# A minibinder against a bacterial 4Fe-4S dicluster protein

A phenylalanine sits on a loop of the target, a bacterial 4Fe-4S dicluster domain-containing protein, just past a proline and an aspartate. Together with the preceding helix and a nearby lysine-bearing loop, it forms a surface that mixes hydrophobic side chains, charges and exposed backbone.

Target sequence: MAETRVQEGKAAGAVEQPSPGKSLPRIEVIADFCKGCEICVVMCPRNVLEMRADPSRWVGSVVVVVRPEACTRCMLCEVHCPDFAIKVF

The starting binder is a helical protein of 91 residues: GPSMERMIRVWRYIKLHVTIFVKENGKEPSKEEVRRLADEVRELLIENGVSLKDFKKFMKSTVKVIDKYYKHDPKYAKLKIKFYKEVLNNL

Here is the predicted structure of the unmutated complex.
């Protein structure tokens, strides 16, 4: 089955895809707001998120999405982020 | 469910305002700033059909988790957590 394409916000070309009626939740990280506190990683019951070292940032790390297919849209990461750095749609 | 999604919408509003305030000002909010945001939140709860009691319970438990685990940049964390707690106390 076709993997998720490059971000659609850029190309405008919409393509259908996986199983009918299913789509992965969209997880948006606003890296500039992320303070590296790891709460979202701790709260996620499906190991969707990890911290990655990012030396270009003064906090030294940032949250990244590593298993988007495991997300159940439970919202725990967004709810508990104190910095508005992650949103789930 | 739909009630949870509406509470999260109101909570997003609070987080956005508090985050911007702390980034721009780097200081504790005045009592007037807290009161103004709390008034806006009450209006949003009505508009979204969310009970104040339910939202206060949701926000209280959420802020407790944030307070327990938010260790990075302690000055910044203290400012945001204080603002969240003061808004909750003024609802």
């Amino acid at each position: 089955m076709a993997e998720t394409r490059v971000q659609e916000g850029k190309a405008a070309g919409a393509v259908e895809q996986p199983s009918p009626g299913k789509s992965l939740p969209r997880i948006e990280v606003i890296a500039d707001f992320c303070k590296g506190c790891e709460i979202c990683v701790v709260m996620c019951p499906r190991n969707v998120l990890e911290m990655r070292a990012d030396p270009s940032r003064w906090v030294g790390s940032v949250v990244v999405v590593v298993r988007p297919e495991a997300c159940t849209r439970c919202m725990l990461c967004e709810v508990h982020c104190p910095d508005f750095a992650i949103k789930v749609f | 469910g739909p009630s949870m999604e509406r509470m999260i919408r109101v909570w997003r509003y609070i987080k956005l305002h508090v985050t911007i305030f702390v980034k721009e000002n780097g200081k504790e909010p005045s009592k007037e700033e807290v009161r103004r945001l709390a008034d806006e939140v009450r209006e949003l709860l009505i508009e979204n059909g969310v009970s104040l009691k339910d939202f206060k319970k949701f926000m209280k438990s959420t802020v407790k988790v944030i307070d327990k685990y938010y260790k990075h940049d302690p000055k910044y964390a203290k400012l945001k957590i204080k603002f969240y707690k003061e808004v909750l106390n003024n609802l």

All structures and binding outcomes here are computational estimates, and none has been measured. Each candidate is made from the template, meaning the best design so far, and is compared with it. Mutations are always in the binder.

## The salt bridges and the helix 3 face

The first candidate combines Ile8Leu, Arg12Ala and Lys80Ala. Ile8 rests on target Met75 and Val79. Arg12 forms a salt bridge with target Glu78, lies against target Phe84 and hydrogen-bonds to the backbone of target Val88, while Lys80 pairs with target Asp83. In the prediction, these mutations greatly weaken binding, and no reliable complex emerges. Losing the salt bridges is a plausible cause, though the three effects cannot be separated.

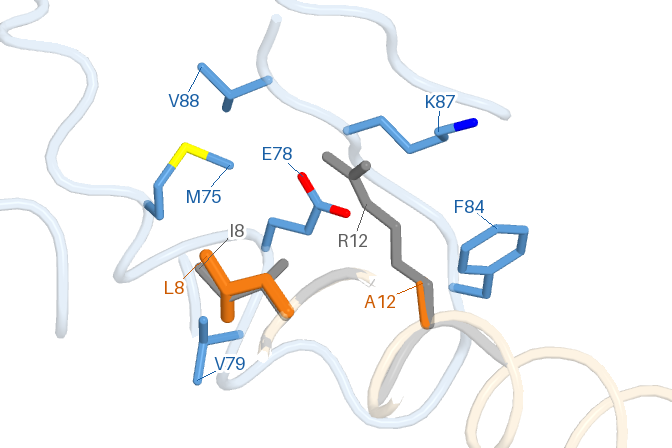
Arg12Ala and Ile8Leu, overlaid on the earlier pose near target Met75, Glu78, Val79 and Phe84, with old side chains gray, new ones orange and target residues blue. Throughout, dashed lines are the polar contacts of just the one model drawn; the text goes by what most predictions agree on, which may be fewer bonds.

Next come Glu5Leu, Thr62Ile and Ala77Ser. Glu5 forms a salt bridge with target Arg73, Thr62 touches target Val79, and Ala77 has no lasting contact. Probably, the set leaves the modelled binder holding the target more tightly, and it becomes the template. Ile62 covers target Val79 and His80, while Leu5 and Ser77 make no steady contact and binder Phe58 leaves target Val79. Fuller hydrophobic packing at position 62 may explain the gain, but that mutation is not tested alone.

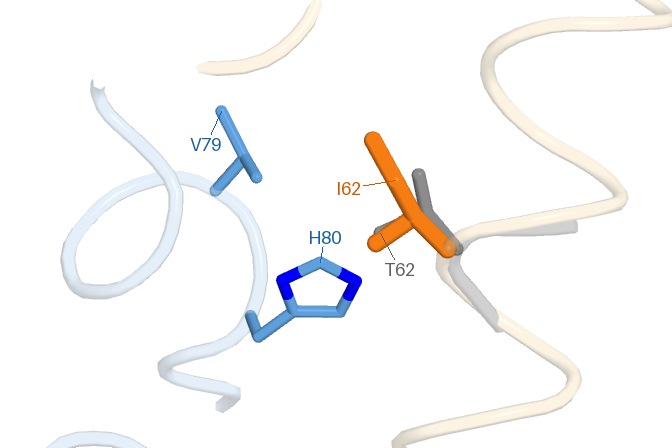
Thr62Ile beside target Val79 and His80.

Val65Ile enlarges a helix 3 residue that leans on target His80. From what the model says, it likely has no real effect on binding, so the template stays. Isoleucine meets the same histidine, and its extra carbon seems to add little.

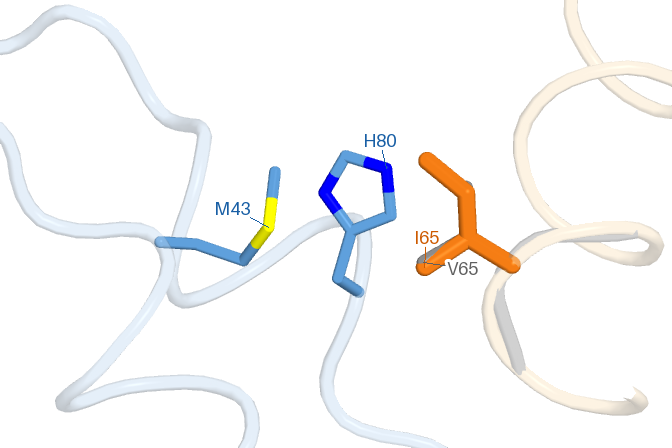
Val65Ile near target Met43 and His80, with the old binder overlaid on the new pose.

## Helix 1 and the loop after helix 3

Leu16Lys is tried with Pro74Ser and Ile81Leu. Leu16 lies against target Phe84, and the other two have no regular partner on the target. Relative to the template, the result is predicted to be an equivalent binder, and it is not kept. Lys16 still touches target Phe84, presumably through the hydrocarbon part of its side chain, while Ser74 and Leu81 stay unengaged.

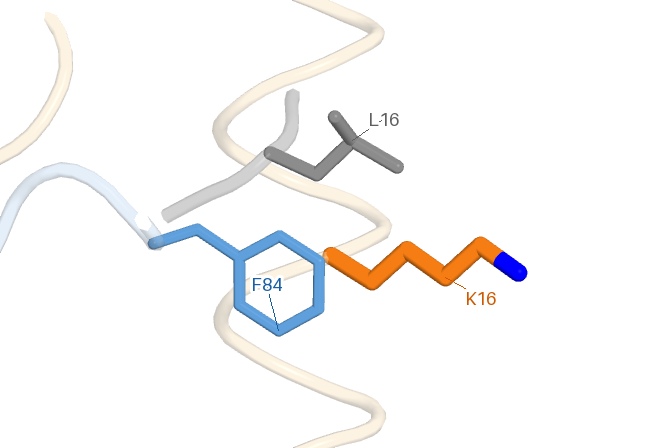
Leu16Lys beside target Phe84.

Tyr70Trp alters a loop residue that contacts target Cys37, Pro82 and Asp83 and hydrogen-bonds to the aspartate. Following this mutation, the binder is expected to bind about as tightly as the template, which is retained. Trp70 trades those contacts for target Lys35, which binder Ser77 now touches too. The new packing may offset what is lost.

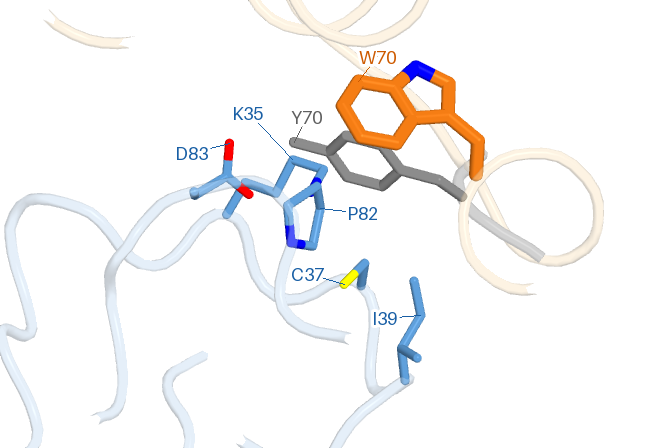
Tyr70Trp among target Lys35, Cys37, Ile39, Pro82 and Asp83.

Ile8Phe puts an aromatic ring where isoleucine meets target Met75 and Val79. The mutation weakens predicted binding and is dropped. Phe8 keeps only target Val79, and binder Arg12 loses its hydrogen bond to target Val88. The rigid ring probably fits this patch less well than a compact aliphatic group.

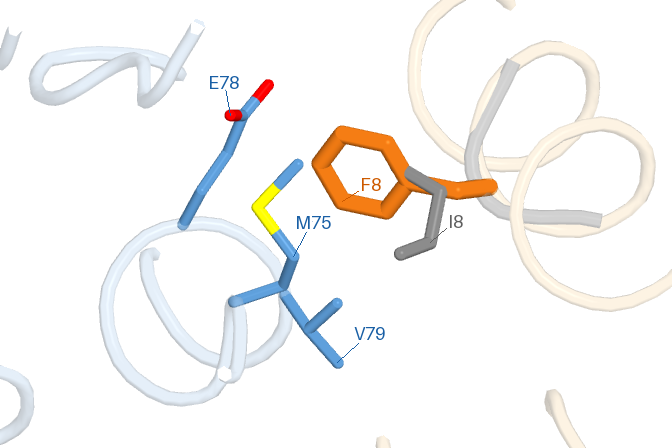
Ile8Phe near target Met75, Glu78 and Val79.

Leu16Val shortens a side chain resting on target Phe84. Probably, this leaves the binder binding less tightly, by the model's estimate, so Leu16 stays. Valine still touches the ring, and the contacts alone do not explain the decline. Since lysine is tolerated here, reach may matter more than strict hydrophobicity.

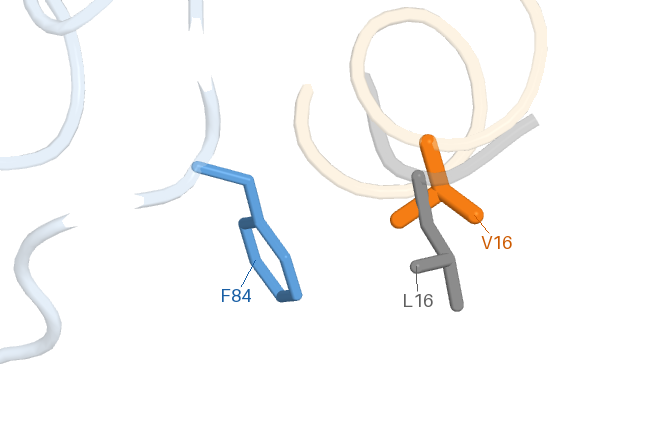
Leu16Val beside target Phe84.

Lys15Asp reverses the charge of a residue that hydrogen-bonds to the backbone of target Glu78 and Cys81 and lies along target Phe84. From what the model says, it likely diminishes binding severely, and it is rejected. No dependable bound arrangement is found. Lysine appears to cap the end of a target helix, where backbone carbonyls favor a positive hydrogen-bond donor and would repel aspartate.

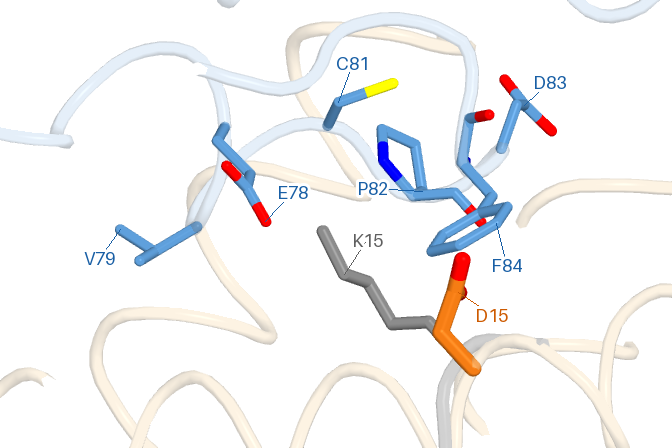
Lys15Asp overlaid on the earlier pose, near target Glu78, Cys81 and Phe84.

Arg12Tyr, Tyr69Arg and Asp73Trp come together. Arg12 engages target Glu78, Phe84 and Val88, Tyr69 covers target Ile39, and Asp73 touches target Trp58. Relative to the template, they make a far poorer predicted binder, which is set aside. The model cannot place it with confidence. Both candidates that replace Arg12 fare badly, suggesting that its salt bridge matters, but each carries other mutations.

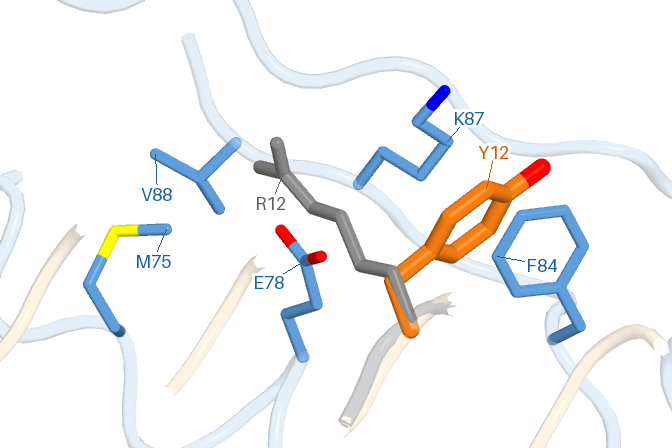
Arg12Tyr overlaid on the earlier pose, near target Glu78, Phe84 and Val88.

His72Asn replaces a loop residue that sits against target Gly36 and Cys37 and hydrogen-bonds to the glycine backbone. Following the mutation, computed binding is about as tight as before, and the template is unchanged. Asn72 gives up the packing but keeps the hydrogen bond, which may be the more useful part of the contact.

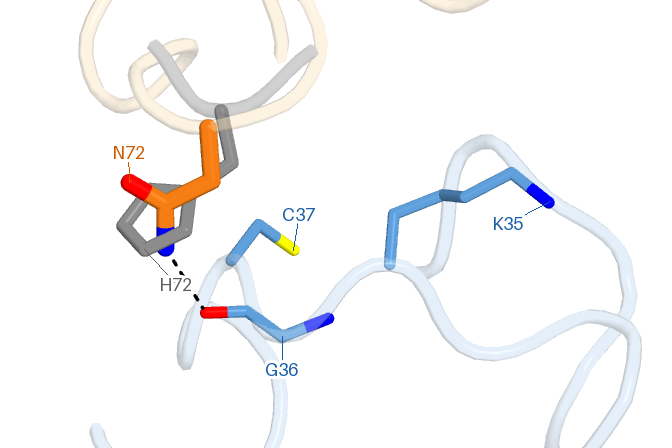
His72Asn beside target Lys35, Gly36 and Cys37.

## Along the target's helices

Val65Leu tries another shape against target His80. It has essentially no effect on predicted binding, and valine stays. Leucine reaches target Met43 as well as the histidine, so there appears to be spare room here, with little reward for filling it.

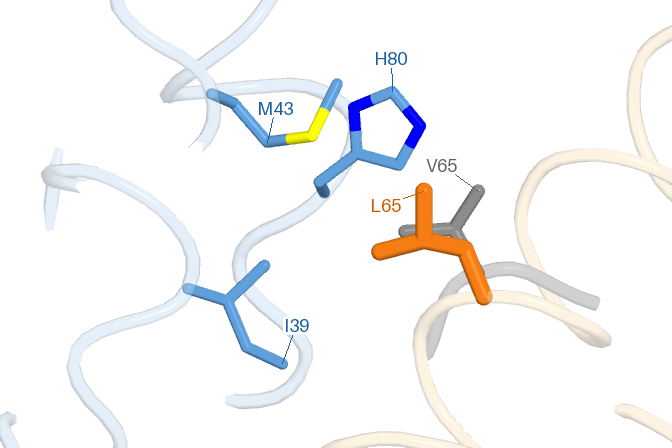
Val65Leu near target Ile39, Met43 and His80.

Val65Ile returns alongside Ala38Val and Tyr84Leu. Val65 touches target His80, Ala38 makes no steady contact, and Tyr84 hydrogen-bonds to the backbone of target Pro82. Probably, the modelled binder holds the target just as tightly, and the template stands. Ile65 adds target Met43, while Val38 and Leu84 have no stable partner. Binder Arg12 loses its bond to target Val88, and binder Lys80 gains one to the backbone of target Pro82, perhaps standing in for the tyrosine.

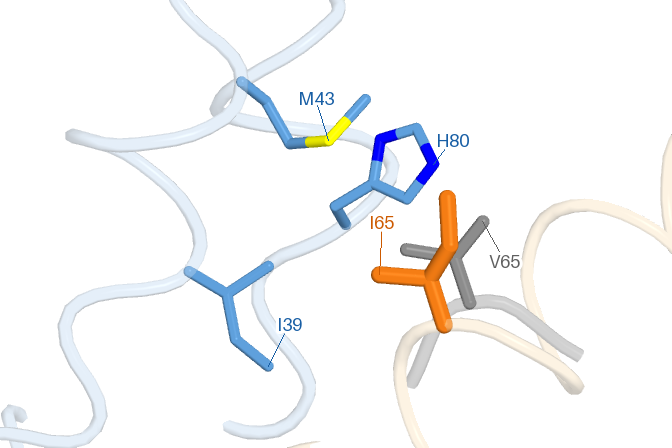
Val65Ile near target Ile39, Met43 and His80.

Lys15Met puts a neutral chain of similar length where lysine meets target Phe84 and the backbone of target Glu78 and Cys81. From what the model says, it likely diminishes binding sharply, so Lys15 remains. No convincing complex forms. Methionine could offer packing but cannot donate side-chain hydrogen bonds. Taken with the aspartate result, this points to lysine's charged amino group as the feature that counts.

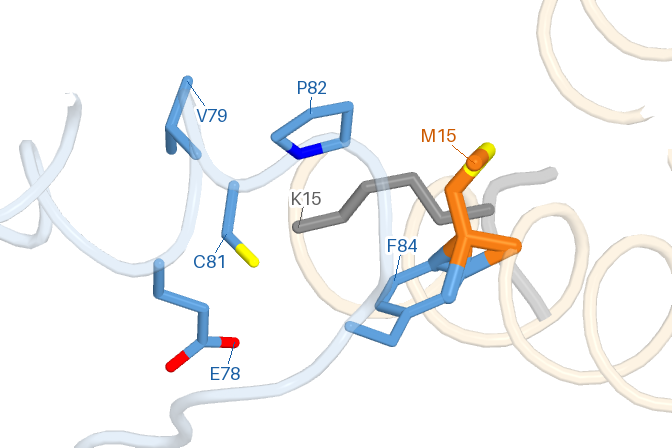
Lys15Met overlaid on the earlier pose, near target Glu78, Cys81 and Phe84.

Tyr69His shrinks the ring lying on target Ile39. Relative to the template, it gives an equivalent binder in the prediction and is not carried forward. His69 keeps that contact, although binder His72 no longer packs against target Gly36. A smaller ring seems sufficient here.

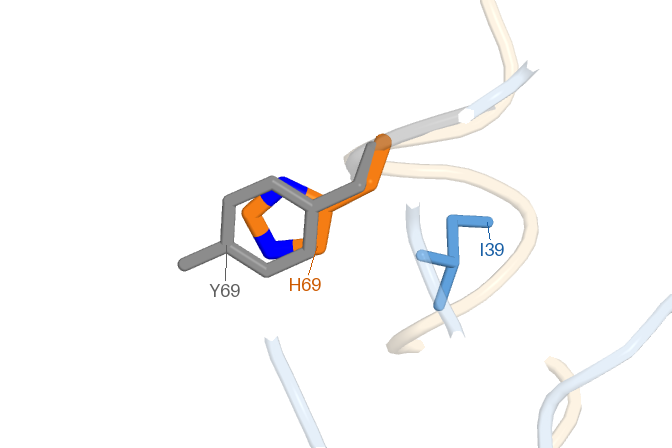
Tyr69His beside target Ile39.

## Around target Lys35, Pro82 and Asp83

Pro74Glu introduces an acid at a loop position with no steady target contact. Following this mutation, the binder is predicted to bind more tightly, and it becomes the template. Glu74 lies against target Lys35 and Trp58. Binder Val65 gains target Met43, and binder His72 gains target Val59. Binder Ser77 now hydrogen-bonds to target Asp83, as binder Tyr70 loses that bond and its contact with target Pro82.

The earlier candidate with Ser74 shows no gain, so removing proline is probably not enough. Glutamate's length and its charge near the target lysine may help the loop settle differently.

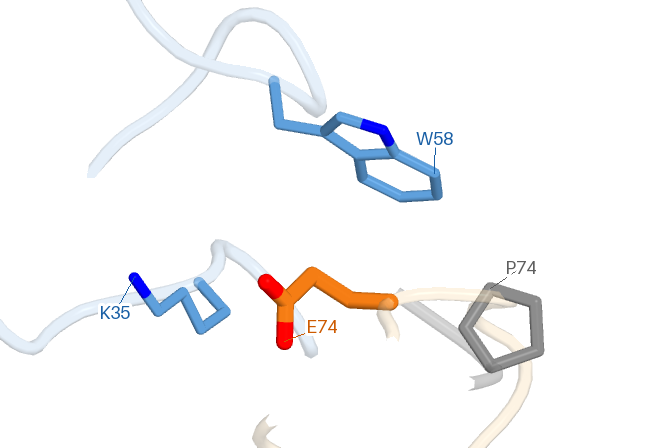
Pro74Glu beside target Lys35 and Trp58.

Ser77Ala removes the hydroxyl that bonds to target Asp83, restoring the starting residue. It weakens computed binding, so serine is kept. Ala77 has no lasting contact, and binder Val65, His72 and Glu74 lose target Met43, Val59 and Lys35, respectively. In this template, the serine's hydrogen bond appears to steady the surrounding interface.

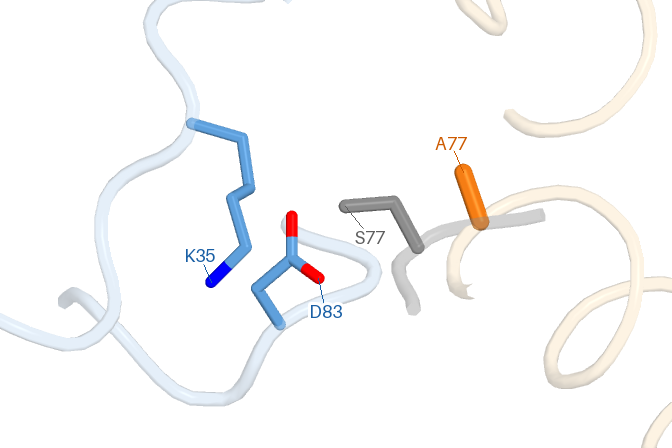
Ser77Ala near target Lys35 and Asp83.

Lys23Glu reverses a helix 1 charge that has no regular partner on the target. Probably, it leaves the binder gripping more tightly, as modelled, and this candidate becomes the template. Glu23 forms a salt bridge with target Lys35. Binder Thr19 gains packing against target Phe84 and binder Lys80 against target Asp83, while binder His72 releases target Val59. The new attraction seems to outweigh the like charges now close together: binder Glu23 with target Asp83, and binder Lys80 with target Lys35.

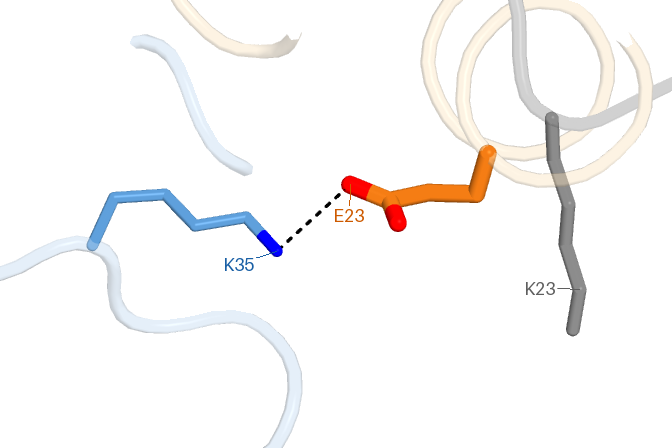
Lys23Glu beside target Lys35.

Tyr84Arg replaces a helix 4 ring that rests on target Pro82 and bonds to its backbone. From what the model says, it likely diminishes binding greatly, and it is discarded. Arg84 keeps both interactions and adds a bond to the backbone of target Cys81. However, binder Trp11 loses its hydrogen bond to target Val79, and binder Leu16 and Thr19 leave target Phe84. Since leucine is tolerated here in an earlier combination, the likelier problem is the added charge, which may disturb helix 1 where binder Lys15 already engages the same backbone.

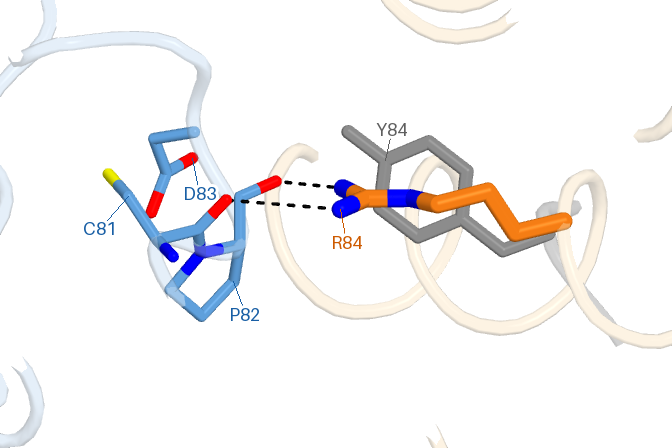
Tyr84Arg beside target Cys81, Pro82 and Asp83.

## The whole interface

The best design carries Glu5Leu, Lys23Glu, Thr62Ile, Pro74Glu and Ala77Ser, and is predicted to bind far better than the starting binder.

Final sequence: GPSMLRMIRVWRYIKLHVTIFVEENGKEPSKEEVRRLADEVRELLIENGVSLKDFKKFMKSIVKVIDKYYKHDEKYSKLKIKFYKEVLNNL

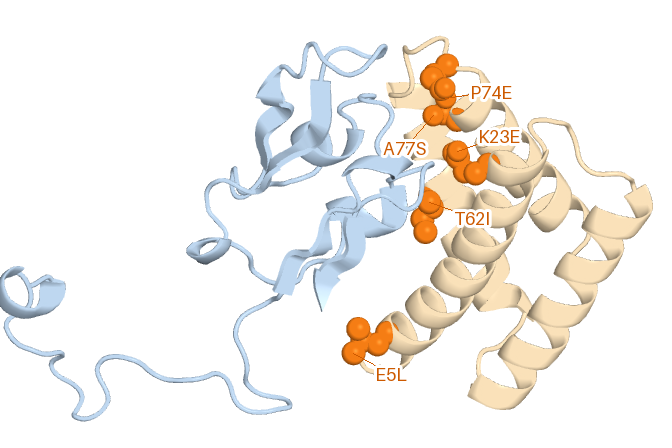
The final complex, with the target pale blue, the binder pale orange and side chains that differ from the start shown as orange spheres.

The predictions favor a lysine at binder position 15, donating hydrogen bonds to the backbone of target Glu78 and Cys81. Around it they favor a compact aliphatic residue at 8 against target Met75 and Val79, and a side chain with leucine's reach at 16 against target Phe84. Arginine at 12, paired with target Glu78, and isoleucine at 62, over target Val79 and His80, also look useful, although their evidence comes from combined mutations.

Toward the target's charged loops, the predictions favor glutamates at binder positions 23 and 74 near target Lys35, and a serine at 77 bonding to target Asp83. Binder positions 65, 69, 70 and 72 accept the similar residues tried with little change.

The changes to avoid in the binder, by these predictions, are an acidic or nonpolar residue at 15, a bulky ring at 8, a short branched residue at 16, loss of the hydroxyl at 77 and arginine at 84.